Researcher: This site on the small ribosomal subunit protein bS6 from Ignavibacteria mixes greasy strand surfaces with acidic and basic side chains. How does a nanobody cover the one while accommodating the other?

The target is: MRRNNYESGVIINATLDDTQIDTIVAKFKELIASNGGDLKNTDLWGRKRLAYIIQKQKVGYYVFFRFEAPSEFILKLERMYKLDENILRFLTLKLDKYALGELEKQTANQALKAEPILETVIAETPEIPETPAAANGDVKEDDK

The starting binder is: EVQLVESGGGLVQAGGSLRLSCVASGIPIEKNPLAWYRQPPGNERDWVATIIGSFLDYADSVKGRFTVSRDNAKNTLYLQMNSLEPEDTATYYCWDLDNDIWGQGTLVTVSS

Here is the predicted structure of the unmutated complex.
């Protein structure tokens, strides 16, 4: 069974209150753990303005899960994202040897600052098709 | 003060490539939500791409041709544009979503 390191970003419906969002986050943390995943970090970026409107939302709640898991789990994870109406968007990236090397450097230097260099330019061979971006969003609408 | 400065625009033939830069000051680009927008002549600004942490998203019209990246050491956001088409002609802007700050824009003209 092949295990890889992943970073999975999700945009959660920000009209939910914090308790509802925490419940959704906990659901996916448990999904990762119960399917042989080793959750390394959960990074809650919180509510951010969306660059374009998604499902009438101008704000989304961003969460990033970093974990090691069997490669087969990713299909299940992303299927579960698609079934949850409160997940507006997601992107799961497999971390390659370069990205892992940068994480190793960050771990050695964590007293200095954690700088994500996980600029994931894995454009040639997407492992799982992403949900197509909703092209109908009109992001030029300003909300202050 | 937050400031964004785009550069790298110019005239390029259809099918060509161009890389735009957006140099940020006053924010660390790895922490702020950033986007590329473009404004074709006589039209409104259109969303091109977003980068938030490791999350990347692209408009359908540019997916597969454009790539966003950043260099945290230079505090610079890039837009690599390949297989350019005349409809890609526009002024390209970078946008800091949290501070609602736009750059001045850089003009890209794609000739047939």
């Amino acid at each position: 069974m092949r295990r890889n390191n992943y970073e999975s970003g999700v945009i959660i419906n920000a009209t939910l209150d914090d308790t509802q969002i925490d419940t959704i986050v906990a659901k996916f943390k448990e999904l990762i753990a119960s399917n042989g995943g080793d959750l390394k970090n959960t990074d809650l970026w919180g509510r951010k303005r969306l660059a374009y409107i998604i499902q009438k939302q101008k704000v989304g709640y961003y969460v990033f899960f970093r974990f090691e898991a069997p490669s087969e789990f990713i299909l299940k994870l992303e299927r579960m994202y698609k079934l949850d109406e409160n997940i507006l968007r997601f992107l799961t990236l497999k971390l390659d040897k370069y990205a892992l090397g940068e994480l190793e450097k960050q771990t050695a230097n964590q007293a200095l600052k954690a700088e994500p260099i996980l600029e994931t330019v894995i454009a040639e061979t997407p492992e799982i098709p992403e949900t197509p971006a909703a092209a109908n969003g009109d992001v030029k609408e300003d909300d202050k | 003060e937050v400031q964004l400065v785009e550069s790298g625009g110019g005239l390029v033939q259809a099918g060509g490539s161009l890389r735009l830069s957006c140099v940020a000051s006053g924010i660390p680009i790895e922490k702020n939500p950033l986007a590329w927008y473009r404004q074709p002549p006589g039209n409104e600004r259109d969303w091109v791409a977003t980068i938030i942490g490791s999350f990347l998203d692209y408009a359908d019209s540019v997916k597969g041709r454009f790539t966003v990246s950043r260099d945290n050491a230079k505090n610079t956001l890039y837009l690599q544009m390949n297989s350019l088409e005349p409809e890609d002609t526009a002024t390209y802007y970078c946008w800091d979503l949290d501070n609602d700050i736009w750059g001045q824009g850089t003009l890209v003209t794609v000739s047939s």

Modeller: Structures and effects on binding here are predictions, so they may be mistaken. Numbering is sequential along each chain, not by antibody convention. Each step is compared with the working design, the best so far, and only improvements carry forward.

Researcher: What does F55→T do in the binder's CDR2?

Modeller: The modelled interface deteriorates. F55 lies against target G9, I11, Y62, F64, R89, F90 and L91, whereas the variant cannot be placed reliably. Threonine is probably too small and polar for this largely hydrophobic patch.

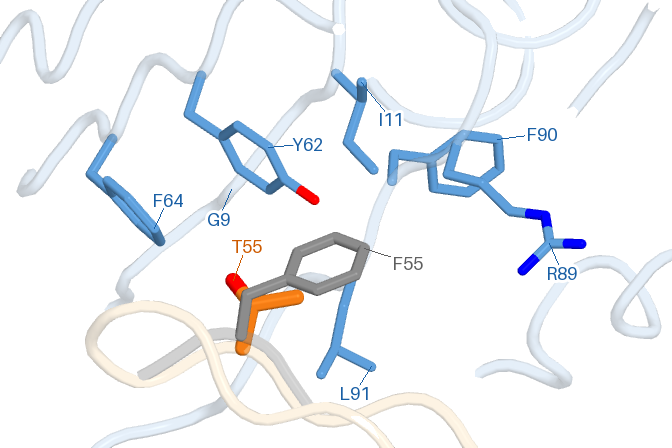
F55→T on the earlier pose near target I11, Y62 and F64, with the old side chain gray, the new one orange and target residues blue. Each close-up shows one of several predicted models, with close polar atoms joined by dashes; the text counts only contacts that most of the models share.

Researcher: And E30→S in CDR1?

Modeller: The modelled interface holds roughly level. E30 only grazes target W45, and serine finds no lasting partner in the shifted pose, so there seems little to lose.

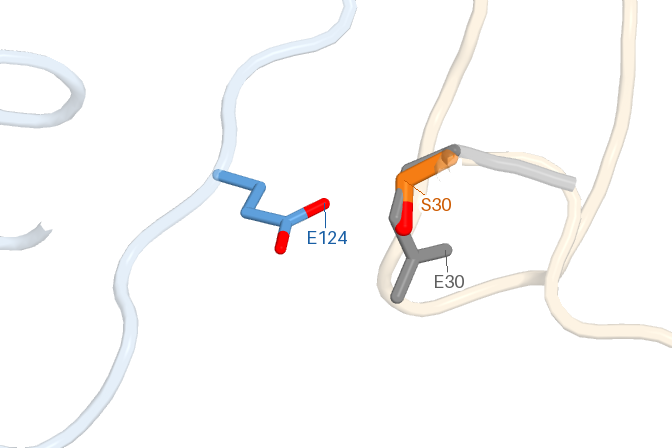
E30→S near target E124, with the old binder overlaid on the new pose.

Researcher: What about E30→D with S54→Y in CDR2?

Modeller: Again there is little difference. D30 stays peripheral. Tyrosine keeps serine's hydrogen bond to target E7 and adds packing against E7, F64, L91 and L93. However, the pose shifts and binder I52 leaves target W45, which may offset the gain.

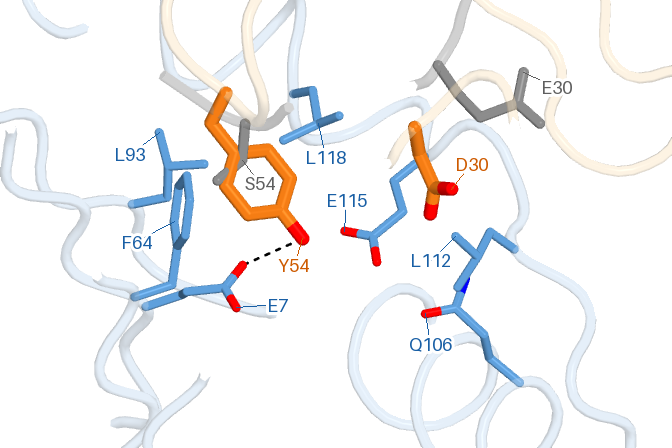
S54→Y and E30→D with target E7, F64, L93 and Q106.

Researcher: And S54→M alone?

Modeller: The modelled interface improves, making this the working design. Methionine trades the hydrogen bond for packing against target E7, F64, L91 and L93. Its flexible, nonpolar chain plausibly suits these strands. As the pose adjusts, binder F55 gains target V10, while binder T50 and W95 loosen from target A51 and R49.

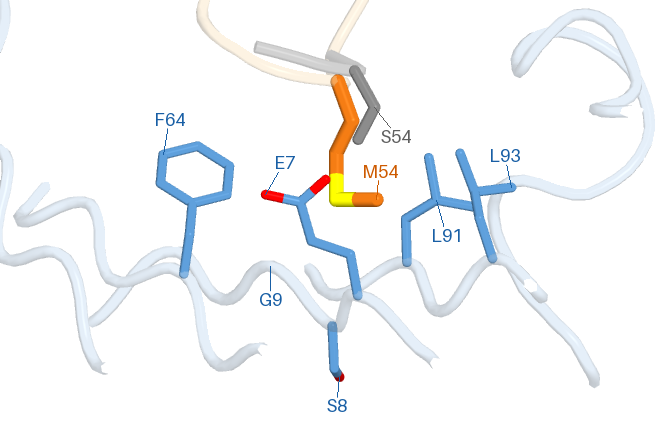
S54→M among target E7, F64, L91 and L93, with the old binder overlaid on the new pose.

Researcher: What follows from P33→S, G53→P and D98→L, one in each CDR?

Modeller: A sharp deterioration of the modelled interface, with no dependable pose. Binder P33 rests against target K48, binder D98 forms a salt bridge with that lysine, and binder G53 skims target W45 and F64. Losing the charge could matter, but so could stiffening CDR2 with proline.

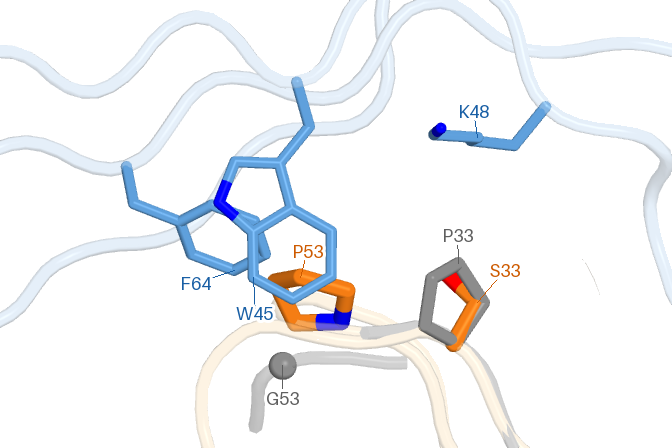
G53→P and P33→S on the earlier pose, beside target W45, K48 and F64.

Researcher: How about P33→L, G53→D and D57→R?

Modeller: Here the modelled interface deteriorates severely, and placement is uncertain. Binder D57 normally hydrogen-bonds to target Y52 and pairs with target R89. Arginine would put like charges together, though the other changes may share the blame.

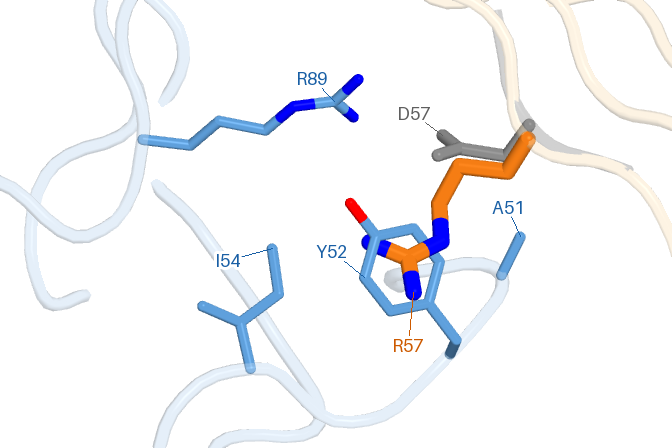
D57→R on the earlier pose, near target Y52 and R89.

Researcher: What does M54→T do?

Modeller: It makes the modelled interface deteriorate. Threonine hydrogen-bonds to target E7 but gives up methionine's packing against F64, L91 and L93, and the binder sits differently. In this setting, the polar contact apparently fails to repay that loss.

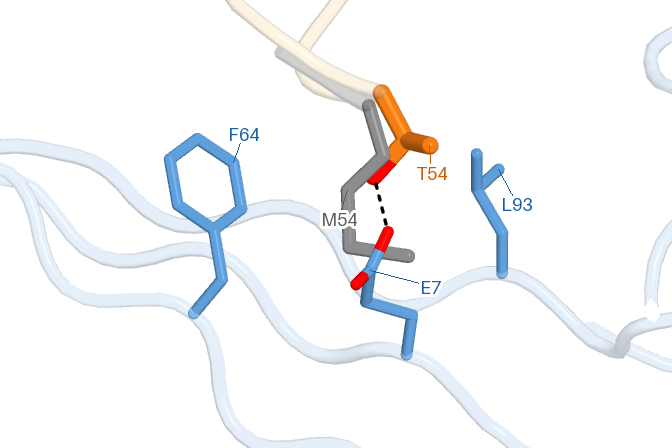
M54→T with target E7, F64 and L93, the old binder overlaid on the new pose.

Researcher: And T50→V with L56→F, both in CDR2?

Modeller: The modelled interface deteriorates. Valine packs against target A51 and Y52, where threonine only brushes A51. Phenylalanine meets target A135, replacing leucine's faint contacts with R89 and A134. The pose shifts, and the added packing does not explain the result.

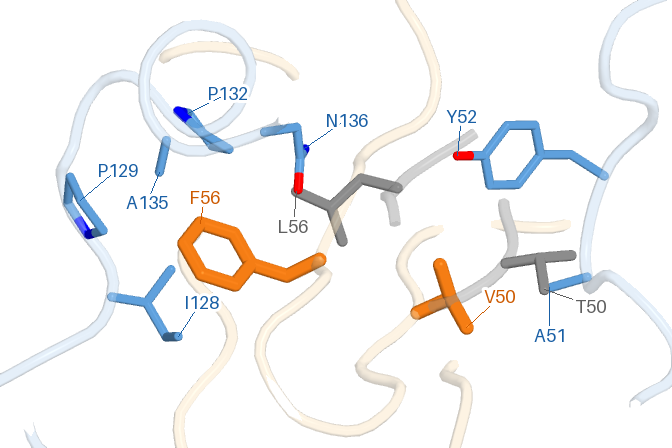
L56→F and T50→V with target A51, Y52 and A135.

Researcher: What happens with F55→L?

Modeller: The modelled interface deteriorates greatly, and no reliable pose emerges. Leucine is hydrophobic too, so greasiness alone seems insufficient. The patch around target I11, F64 and L91 probably needs the breadth of phenylalanine's flat ring.

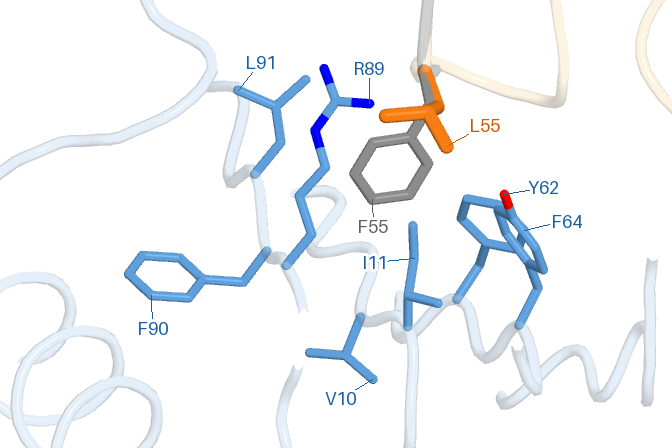
F55→L on the earlier pose, among target I11, Y62, F64 and L91.

Researcher: And P33→S together with D57→W?

Modeller: This step brings a large deterioration in the modelled interface, leaving the pose unresolved. Tryptophan cannot replace aspartate's salt bridge to target R89 and may crowd target Y52. Serine might also disturb the packing that proline makes against target K48.

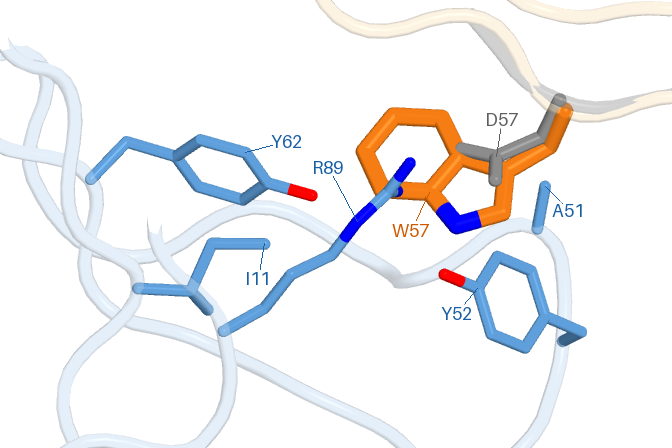
D57→W on the earlier pose, beside target Y52, Y62 and R89.

Researcher: What about P33→V, G53→R and Y58→L?

Modeller: The modelled interface improves, and all three join the working design. Where glycine offers almost nothing, R53 forms salt bridges with target E7 and D43 and lies against W45 and F64. Arginine suits such a spot, having a long stem for the rings and a positive tip for the acids. Binder V33 keeps the contact with target K48, and binder L58, unlike the tyrosine, reaches target E124. The shifted pose also pairs binder R19 with target E119, so no single change can take the credit.

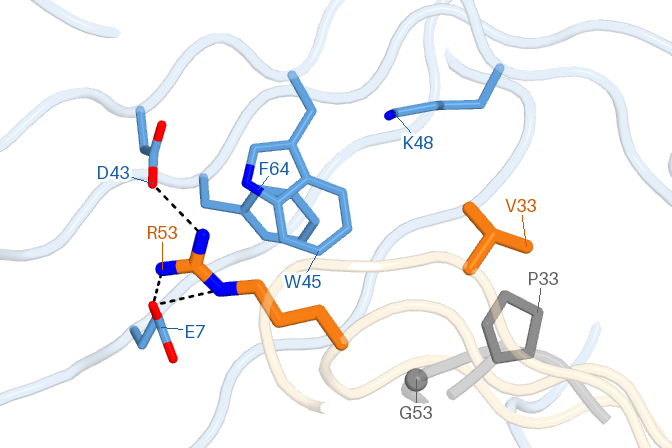
G53→R and P33→V with target E7, D43, W45, K48 and F64.

Researcher: On that background, what does M54→T do alongside L97→V in CDR3?

Modeller: Together they improve the modelled interface, and both are kept. T54 exchanges methionine's broad packing for a hydrogen bond to target E7 and contact with L103. V97 retains target A51 and adds R49. Binder K31 gains packing against target W45 and a backbone hydrogen bond to K48, although binder R19 loses its bridge. Since M54→T alone is unfavorable earlier, either its new surroundings or L97→V presumably makes the difference.

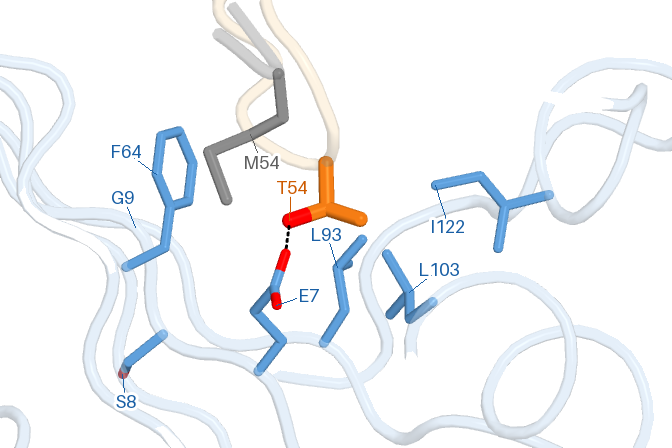
M54→T with target E7, F64, L93 and L103.

Researcher: How do P28→V, L56→I and D98→N fare?

Modeller: The modelled interface deteriorates markedly. Binder position 28 has no steady partner either way, I56 loses leucine's packing against target L91, and N98 touches target K48 without a salt bridge. The missing charge is a plausible cause, though not isolated here.

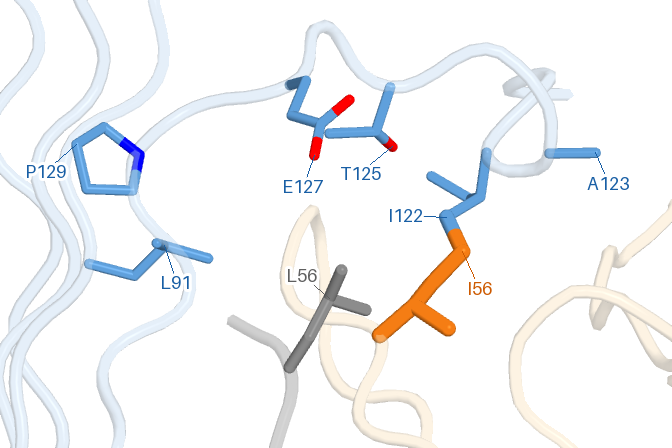
L56→I with target L91 and T125.

Researcher: And T54→D?

Modeller: With aspartate, the modelled interface deteriorates. The hydrogen bond to target E7 disappears, leaving glancing contacts with L93, L103, I117 and L118. Repulsion from E7 may drive the shift in pose, which also takes binder K31 and V33 off target K48.

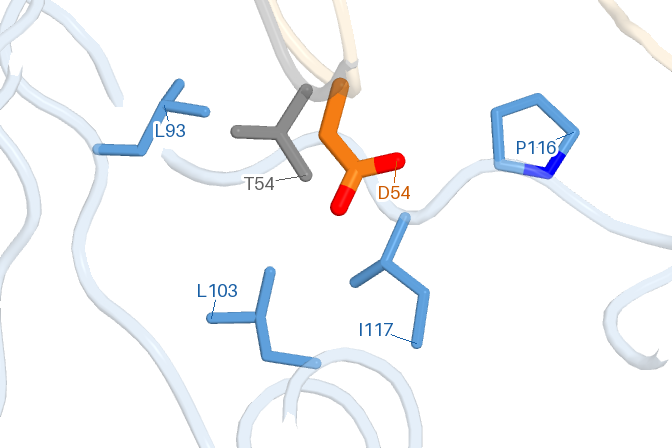
T54→D near target L93, L103 and I117, with the old binder overlaid on the new pose.

Researcher: What does D98→I do by itself?

Modeller: The modelled interface deteriorates steeply. Isoleucine still touches target K48 but cannot pair with its charge, and the binder adopts a different pose. This lone change suggests that packing is no substitute for that salt bridge.

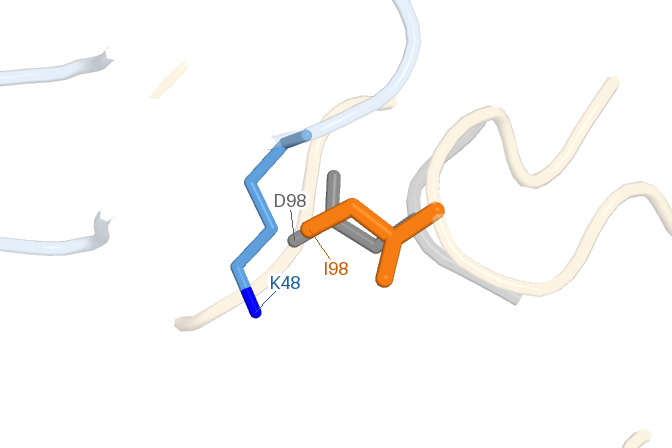
D98→I beside target K48, with the old binder overlaid on the new pose.

Researcher: What about I52→L, F55→A and D57→S, all in CDR2?

Modeller: The deterioration of the modelled interface is severe, with no trustworthy pose. Alanine removes the ring, serine removes the charge facing target R89, and leucine reshapes a side chain lying against target W45, K48 and Y62. Any of these could contribute.

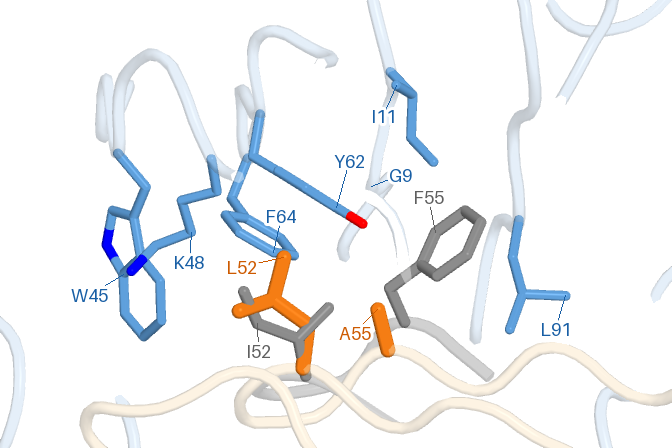
F55→A and I52→L on the earlier pose, with target I11, W45, Y62 and F64.

Researcher: And D57→I with D98→E?

Modeller: The modelled interface deteriorates heavily. E98 preserves the bridge to target K48, whereas I57 keeps only packing against target Y52, losing the hydrogen bond and the bridge to R89. That points toward binder position 57, although glutamate's extra length may also help displace the pose.

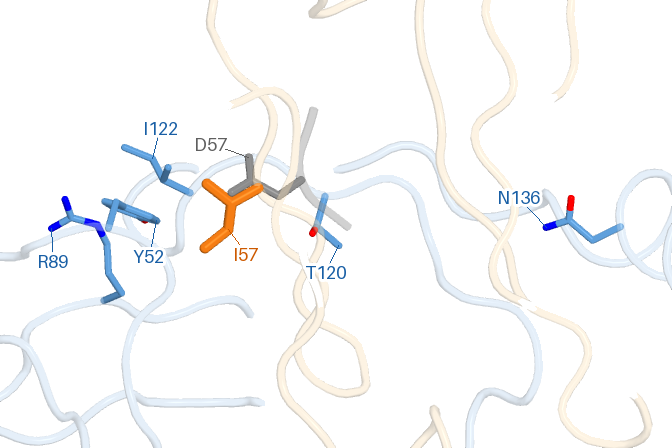
D57→I with target Y52 and R89.

Researcher: What comes of P28→F with W95→F?

Modeller: The pair makes the modelled interface deteriorate sharply. F28 merely brushes target E115, while F95 loses tryptophan's packing against target R49 and A51. The smaller ring may fall short, but the changes are not separated, and binder K31, V33 and L56 also lose contacts as the pose moves.

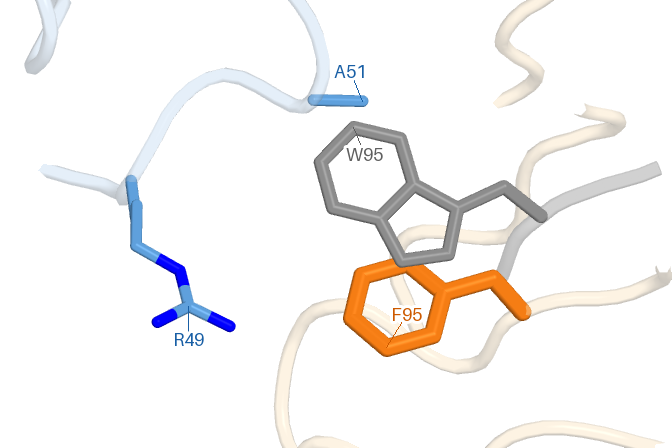
W95→F with target R49 and A51.

Researcher: Which design is best overall?

Modeller: The one carrying P33→V, G53→R, S54→T, Y58→L and L97→V. Its modelled interface improves greatly on the start and is confidently predicted.

Its sequence is: EVQLVESGGGLVQAGGSLRLSCVASGIPIEKNVLAWYRQPPGNERDWVATIIRTFLDLADSVKGRFTVSRDNAKNTLYLQMNSLEPEDTATYYCWDVDNDIWGQGTLVTVSS

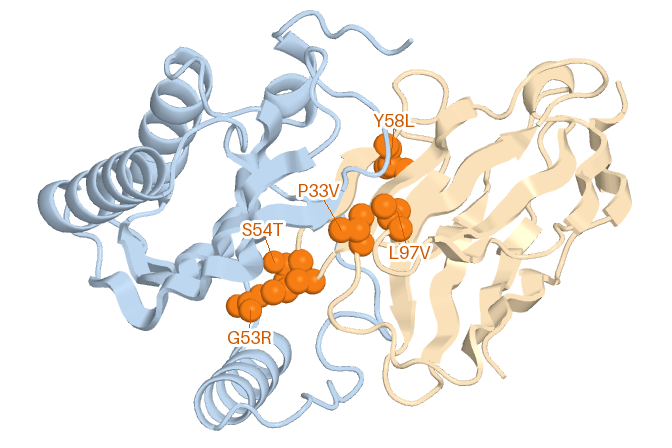
The whole final complex, with the target pale blue, the binder pale orange and side chains differing from the start as orange spheres.

Researcher: So what does this target want from a binder?

Modeller: The predictions favor an aromatic anchor supported by matched charges. Binder F55 covers the strand patch around target I11, F64 and L91. Binder D57 pairs with target R89 and hydrogen-bonds to Y52, while binder D98 pairs with target K48. Binder R53 meets target E7 and D43, and binder W95 and V97 cover target R49 and A51, though support for these comes from combined changes. Binder position 54 seems to depend on context, with methionine favored in one setting and threonine present in the best design.

The predictions argue against shrinking F55, removing the acid at 57 or 98, or placing an acid at 54 beside target E7.